The site on this target, a translation elongation factor EFTu-like domain-containing protein, posed a problem of mixed chemistry. Small hydrophobic patches on its strands lay among acidic, basic and amide side chains, so an antibody Fv had to cover greasy surface without stranding polar groups. All structures and outcomes described here were computed from predicted interfaces, not measured. Numbering runs sequentially along each chain, and residues not labelled heavy or light belong to the target.

Target: MVEEKIGIVEHFFTNVSVAAIKITDGELKVGDTVHFVGATTDFKQKIDSMEINRVPVQSVKPGDDVGIKVKERVREHDVVYKVPEE

Starting design: VH: EVQLLESGGGVVQPGGSLRLSCAASGFTLSSYAMNWVRQAPGRGLEWVSAIFGGGGSTYYADSVKGRFTISRDNSKNTLYLQMNSLRAEDTAVYYCAKGETNSGGFFGVQEESYWGQGTLVTVSS VL: DIVMTQSPLSLPVTPGEPASISCRSSQSLYNPFYGNLLDWYLQKPGQSPQLLIYLGEFRASGVPDRFSGSGSGTDFTLKISRVEAEDVGVYYCMQSLQLPPTFGQGTRLEIK

Predicted starting complex, target first:
């Protein structure tokens, strides 16, 4: 299954482990699995929650800036892929 | 390297209008939430208005809603506050303050804080 | 609106002694994403506000380690372990959990 690029990491809020992600393509929903890929980054994570401007959202689309809690550090310019469902 | 410089304050009569500017440097203003916060002489801080990054949704304190308009000019990297129907209680130093991208919210999640020096608005007959 | 209540409102302190400022909110400031959305600012005489503590407990960049924040939910405390002359000014707590953001009334710290 081919992973679809959906966004780019723009910032990481270190003290709270929140990734700031610009959504560039496709659509991402709570419950989807994403793959973070960069020079020092390679891990997958299910999305349990997302926030825009301190408001929980269920889905995001191109043009959105979204906050997602991540289990590992990410870095600026890491690419975010959506992992297909079976 | 982030800098904010307010201007446009002055003395104005009740019912008058004034436009405040906040020139930003060191970052792309339209990507971040931007805030106006005011402080009446001898008083505490009061949030006035915000414009969010990206799509530019705007929000206002009830005390100014309908009279003040926040806006920005991306080509000049400048934030504005148009103040109409001014009242004596609007007399204050007005600060602009940098917020976050929409992923971080409008204000207060950042380890660094950037406020301008403030500009004084006096509403007096 | 969330009401922020500070105490004391006036705090005369002898240099070298500790100081403590309380901030209480009318509702919990906890956000499951960011933690406690409570910040502390210092406004020195003639200056704009400067951030001291964010998210209830973390020192802002360049802030000396004599400043510390603690608390959660509705009760927060700012402590200064040894007050210096440069610490004079008005201290504000602020919530950023929801619009409108709101500030405490301020605590004026003065050297005795």

Step 1 made heavy S103F+G105V+G108N in CDR-H3. Heavy Ser103 had rested on Ala20 and Val66, heavy Gly105 had grazed Asn53 and Arg54, and heavy Gly108 had grazed Arg54. The model rated the variant less likely to bind than the start and could not place it reliably. The added bulk may have crowded the loop.

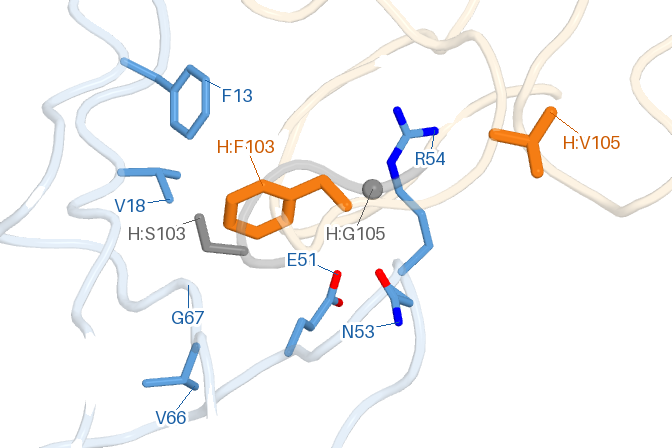
Heavy S103F+G105V overlaid on the earlier pose near Asn53, Arg54 and Val66, with old side chains gray, new ones orange and target residues blue. Only one of the repeated predictions is pictured each time, with dashes for its possible hydrogen bonds; a bond that most other predictions lack is treated as absent in the text.

Step 2 combined heavy G104A+G105A with light N31S. The backbone of heavy Gly104 had hydrogen-bonded to Arg54, while heavy Gly105 had skimmed Asn53 and Arg54, and light Asn31 had skimmed Glu51. Predicted binding became less likely, with no dependable pose. The loop might need backbone angles that favor glycine.

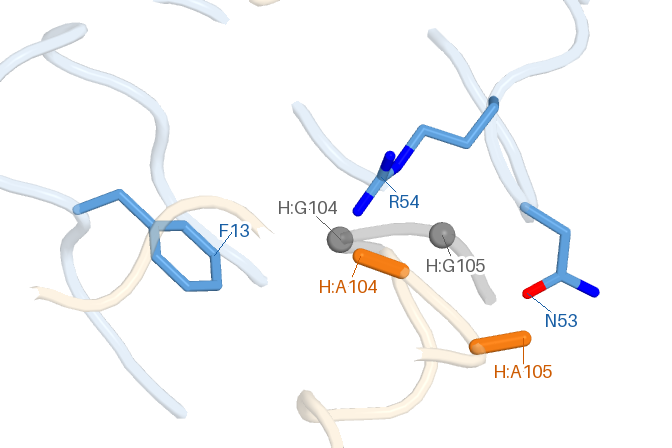
Heavy G104A+G105A near Asn53 and Arg54.

Step 3 tried heavy N102Y+G104N with light Y34I. Heavy Asn102 had touched Asn53 and paired with its backbone, heavy Gly104 had bonded to Arg54, and light Tyr34 had lain against Val18 and Arg54. This design was less likely to bind, by the model. Its placement was uncertain, leaving the cause open.

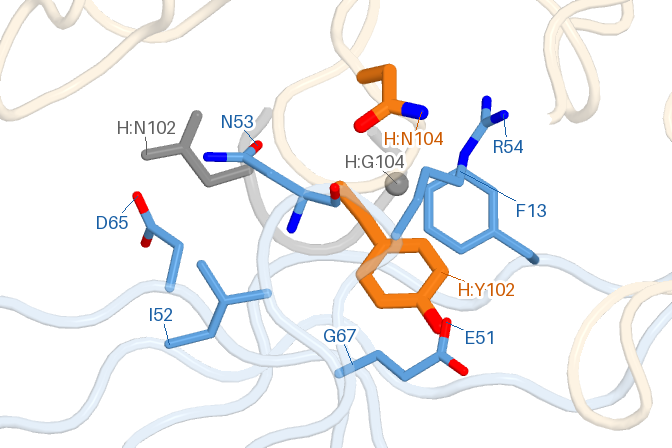
Heavy N102Y+G104N on the earlier pose, near Asn53 and Arg54.

Step 4 joined heavy F52L+S103D to light F58R. The original residues had contacted, respectively, Asn53, the Ala20/Val66 patch and Asn15. The model judged binding less likely and settled on no clear arrangement. A carboxylate on that hydrophobic patch, close to Asp65, was one plausible liability.

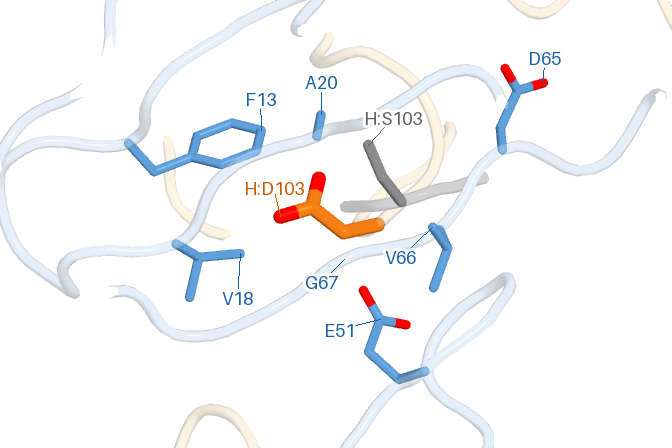
Heavy S103D near Ala20, Asp65 and Val66.

Step 5 paired heavy G105D, at the fringe of Asn53 and Arg54, with light Y34L, where the ring had covered Val18 and Arg54. The computed likelihood of binding fell, and no trustworthy complex emerged. Losing either the glycine's flexibility or the flat ring could have been responsible.

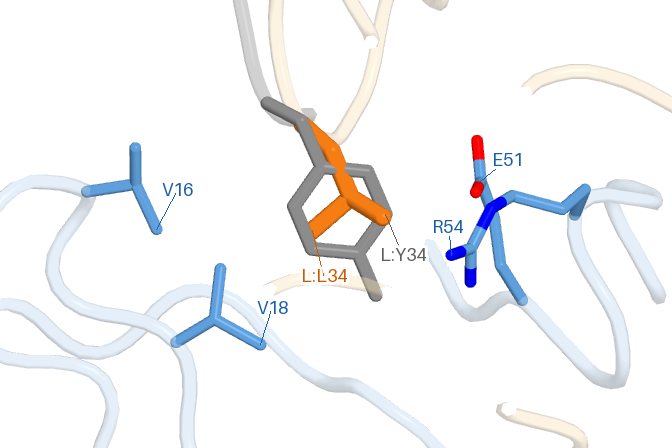
Light Y34L near Val18 and Arg54.

Step 6 made light Y34E+L37F+F58K. Light Tyr34 and Leu37 had both leaned on Arg54, the tyrosine also on Val18, and light Phe58 had met Asn15. The variant was predicted less likely to bind and lacked a reliable pose. Any attraction between glutamate and Arg54 apparently did not offset the lost aromatic packing.

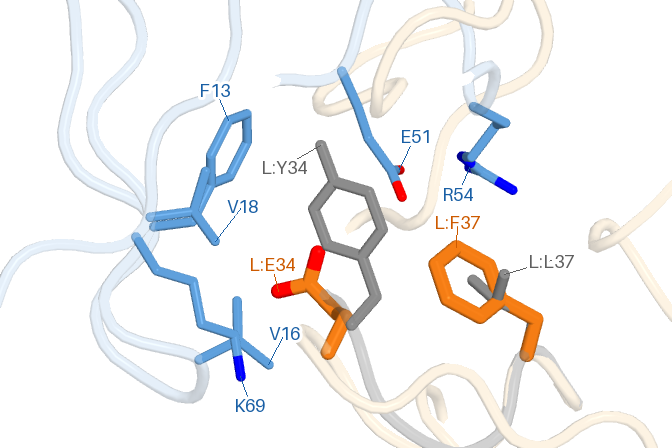
Light Y34E+L37F on the earlier pose, near Val18 and Arg54.

Step 7 combined heavy V109I, where valine had contacted Phe13, with light Y34R, at the Val18 and Arg54 contact. By the model, binding was less likely, and the geometry was unresolved. The new arginine may have repelled Arg54.

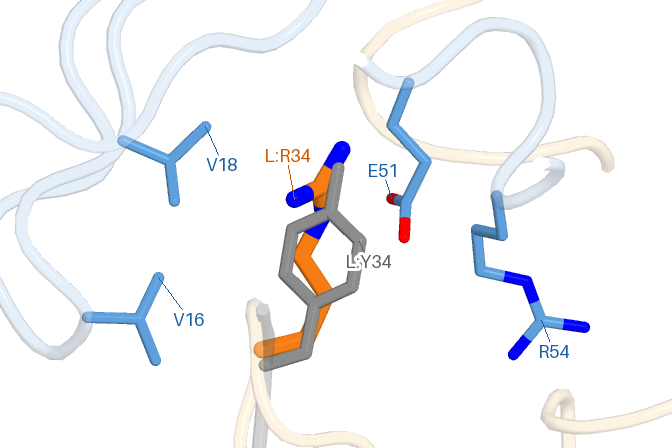
Light Y34R near Val18 and Arg54.

Step 8 made heavy G108D, at the edge of Arg54, with light F33T. Light Phe33, in CDR-L1, had spread across Val18, Ser49, Met50, Glu51, Gly67, Ile68 and Lys69, its backbone bonding to Lys69. This pair came out less likely to bind in the model, which found no convincing placement. Threonine was perhaps too small and polar for that surface.

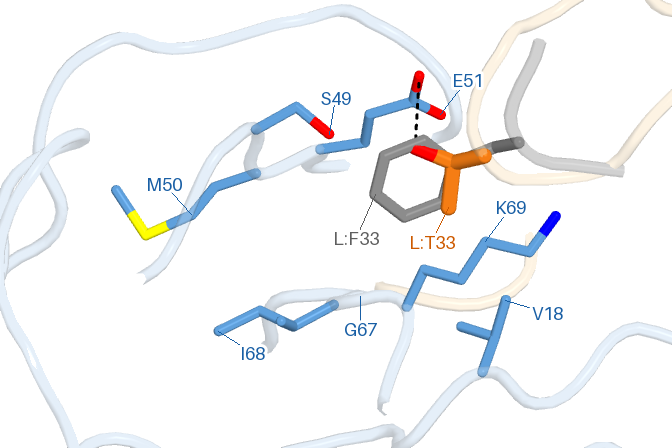
Light F33T near Val18, Glu51, Gly67 and Lys69.

Step 9, again from the starting design, paired heavy V109I, at the Phe13 contact, with light F33L, on the broad patch around Gly67. The model found it far more likely to bind, and it became the running best. Heavy Ile109 stayed on Phe13. Light Leu33 touched only Val18, Glu51 and Gly67 but kept the backbone bond to Lys69, and light Asn31 gained a hydrogen bond to Glu51. Leucine may have let its loop settle better, or isoleucine covered Phe13 more fully; neither was isolated. The result also pointed to light Y34R as the liability in step 7.

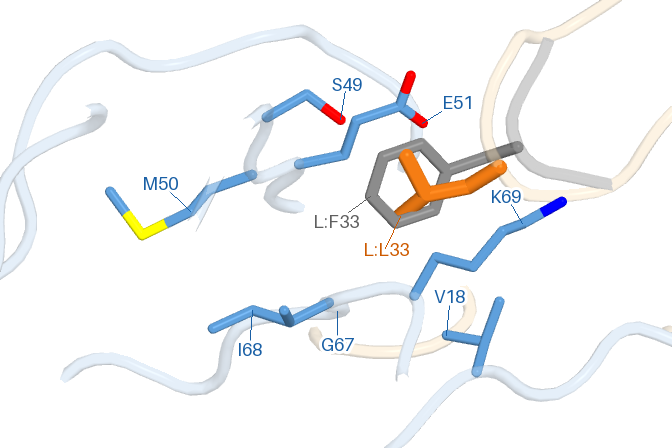
Light F33L near Val18, Glu51, Gly67 and Lys69.

Step 10 added heavy Q110E and light P32L+S96N. Heavy Gln110 had hydrogen-bonded to His11 and lain against it and Phe13, light Pro32 had brushed Glu51 and Lys69, and light Ser96 had bonded to Arg54 through backbone and side chain. Binding became more likely, by the model, and all three were carried forward. Heavy Glu110 and light Asn96 preserved their predecessors' contacts, while light Leu32 gained a backbone bond to Lys69. Removing proline may have freed the loop to make that bond, and glutamate may have suited His11.

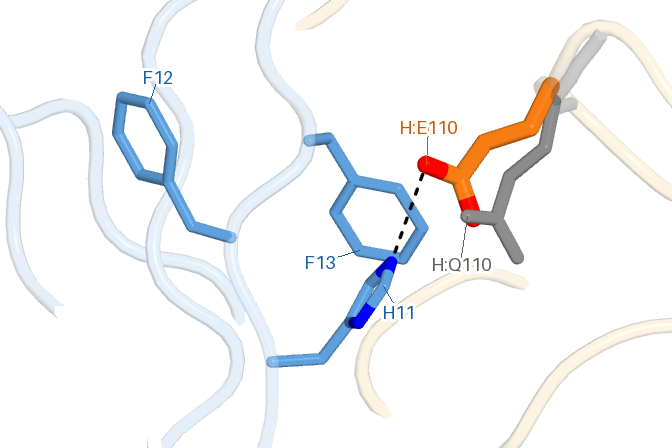
Heavy Q110E near His11 and Phe13.

Step 11 tried heavy I109L with light L33A+Y34H. The old side chains had covered, in order, Phe13, the Val18/Glu51/Gly67 surface, and Val18 with Arg54. The design was far less likely to bind than the running best, by the model, and could not be positioned with confidence. Shrinking both light-chain residues probably sacrificed hydrophobic cover.

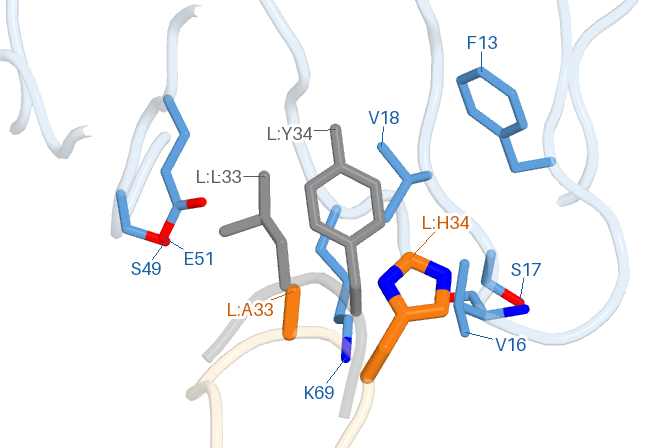
Light L33A+Y34H on the earlier pose, near Val18, Glu51 and Lys69.

Step 12 made light L32Y+L37V, replacing leucines that had bonded to Lys69 through the backbone and leaned on Arg54, respectively. The model considered it less likely to bind. Light Tyr32 met Ser49 but lost the bond, and light Val37 hardly reached Arg54. Heavy Asn102 gained contact with Asp65, but heavy Phe106 left Arg54 and heavy Glu110 left Phe13, suggesting a looser fit overall.

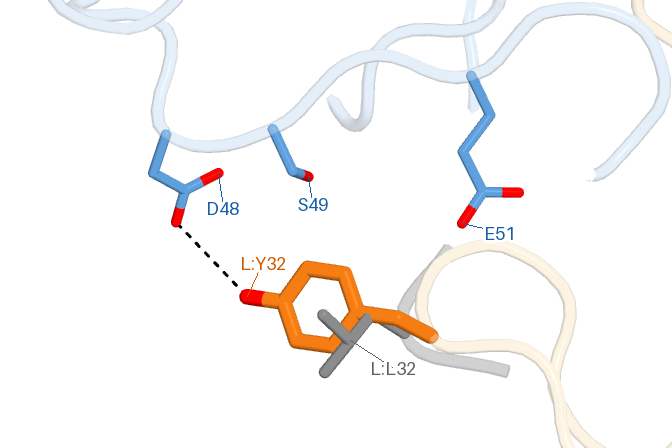
Light L32Y near Ser49 and Glu51.

Step 13 made light Y34T+N96P. Both old residues had engaged Arg54, the tyrosine by packing that extended to Val18 and the asparagine by hydrogen bonds. Predicted binding was far less likely, with no credible pose. Threonine offered little cover and proline has no polar side chain, so Arg54 probably lost support from both.

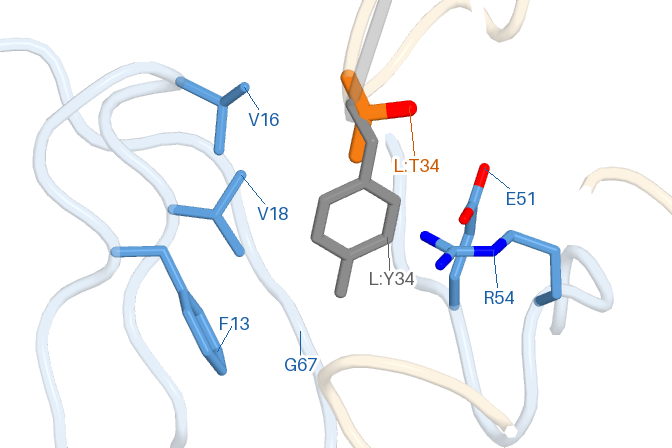
Light Y34T near Val18 and Arg54.

Step 14 made heavy I109H alone, where isoleucine had rested on Phe13. The variant was far less likely to bind, by the model. Histidine still touched Phe13, as light Tyr34 now did. Heavy Asn102 traded its backbone bond with Asn53 for contact and a hydrogen bond with Asp65, and heavy Ser103 left Ala20. The polar ring seemed to fit Phe13 poorly and displace CDR-H3.

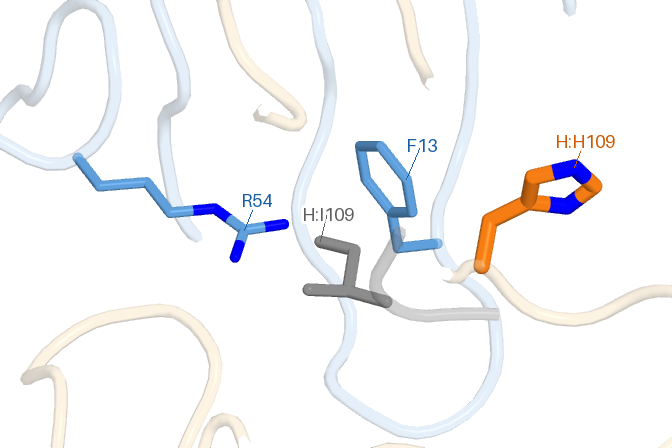
Heavy I109H near Phe13 and Arg54.

Step 15 made heavy S103A, where serine by then contacted Ala20, Asp65 and Val66. The model rated it more likely to bind, and it became the running best. Alanine kept those contacts and added a backbone-to-backbone hydrogen bond with Asp65. Dropping the hydroxyl probably let the loop sit snugly on this small hydrophobic patch.

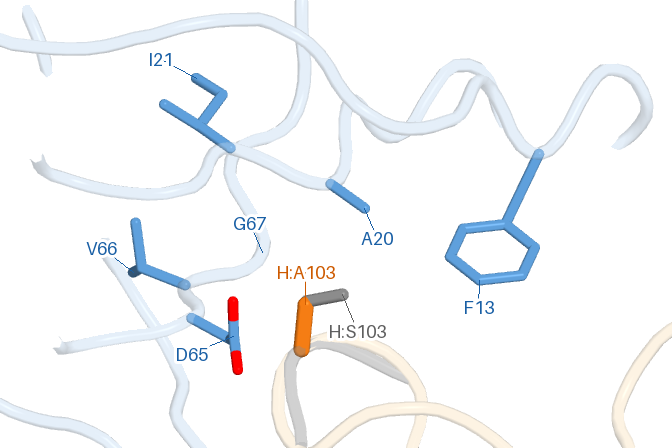
Heavy S103A near Ala20, Asp65 and Val66.

Step 16 made heavy A103R, replacing the alanine that had nestled against Ala20, Asp65 and Val66. Binding was less likely, by the model. Arginine formed salt bridges with Glu10 and Asp65 but gave up Ala20, Val66 and the backbone bond. Other contacts appeared, including a salt bridge from heavy Glu100 to Arg54, but heavy Phe52 left Asn53, and the backbone bonds from heavy Asn102 to Asn53 and heavy Gly104 to Arg54 broke. The new ion pairs apparently could not repay the disturbed fit.

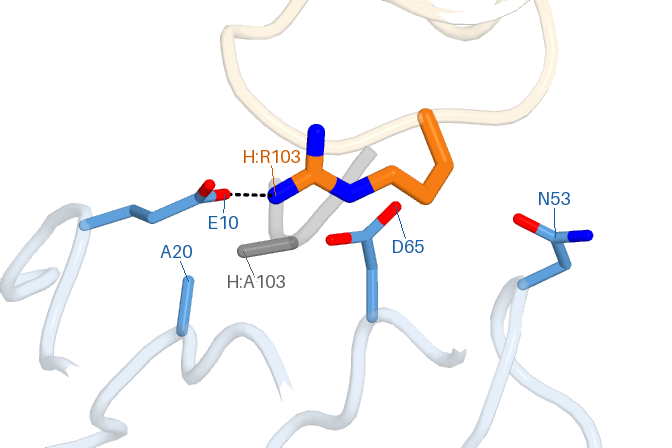
Heavy A103R near Glu10, Ala20 and Asp65, with the earlier binder overlaid on the new pose.

The best design overall came from step 15 and carried heavy S103A+V109I+Q110E and light P32L+F33L+S96N. It had a confidently predicted interface and was, by the model, far more likely to bind than the start.

Final design: VH: EVQLLESGGGVVQPGGSLRLSCAASGFTLSSYAMNWVRQAPGRGLEWVSAIFGGGGSTYYADSVKGRFTISRDNSKNTLYLQMNSLRAEDTAVYYCAKGETNAGGFFGIEEESYWGQGTLVTVSS VL: DIVMTQSPLSLPVTPGEPASISCRSSQSLYNLLYGNLLDWYLQKPGQSPQLLIYLGEFRASGVPDRFSGSGSGTDFTLKISRVEAEDVGVYYCMQNLQLPPTFGQGTRLEIK

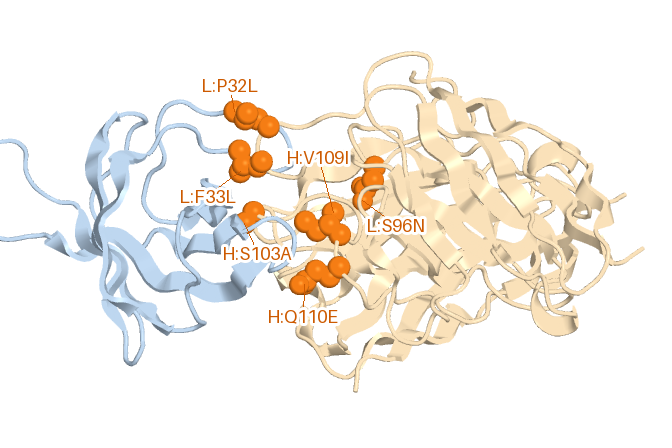
The whole final complex, with target pale blue, binder pale orange and side chains differing from the start as orange spheres.

The predictions favored a close-fitting CDR-H3 whose backbone bonded to Asn53, Arg54 and Asp65. Single changes supported a small nonpolar residue at heavy 103, against Ala20 and Val66, and isoleucine over histidine at heavy 109, against Phe13. Combined changes favored leucine at light 32 and 33, with backbone bonds to Lys69, glutamate at heavy 110 beside His11, and a hydrogen-bonding residue at light 96 for Arg54, which light Tyr34 and Leu37 flanked. Every design replacing light Tyr34 or heavy Gly104, Gly105 or Gly108 fared worse, although none was changed alone. The predictions argued against such replacements, against bulk or charge at heavy 103, and against trading backbone hydrogen bonds for salt bridges.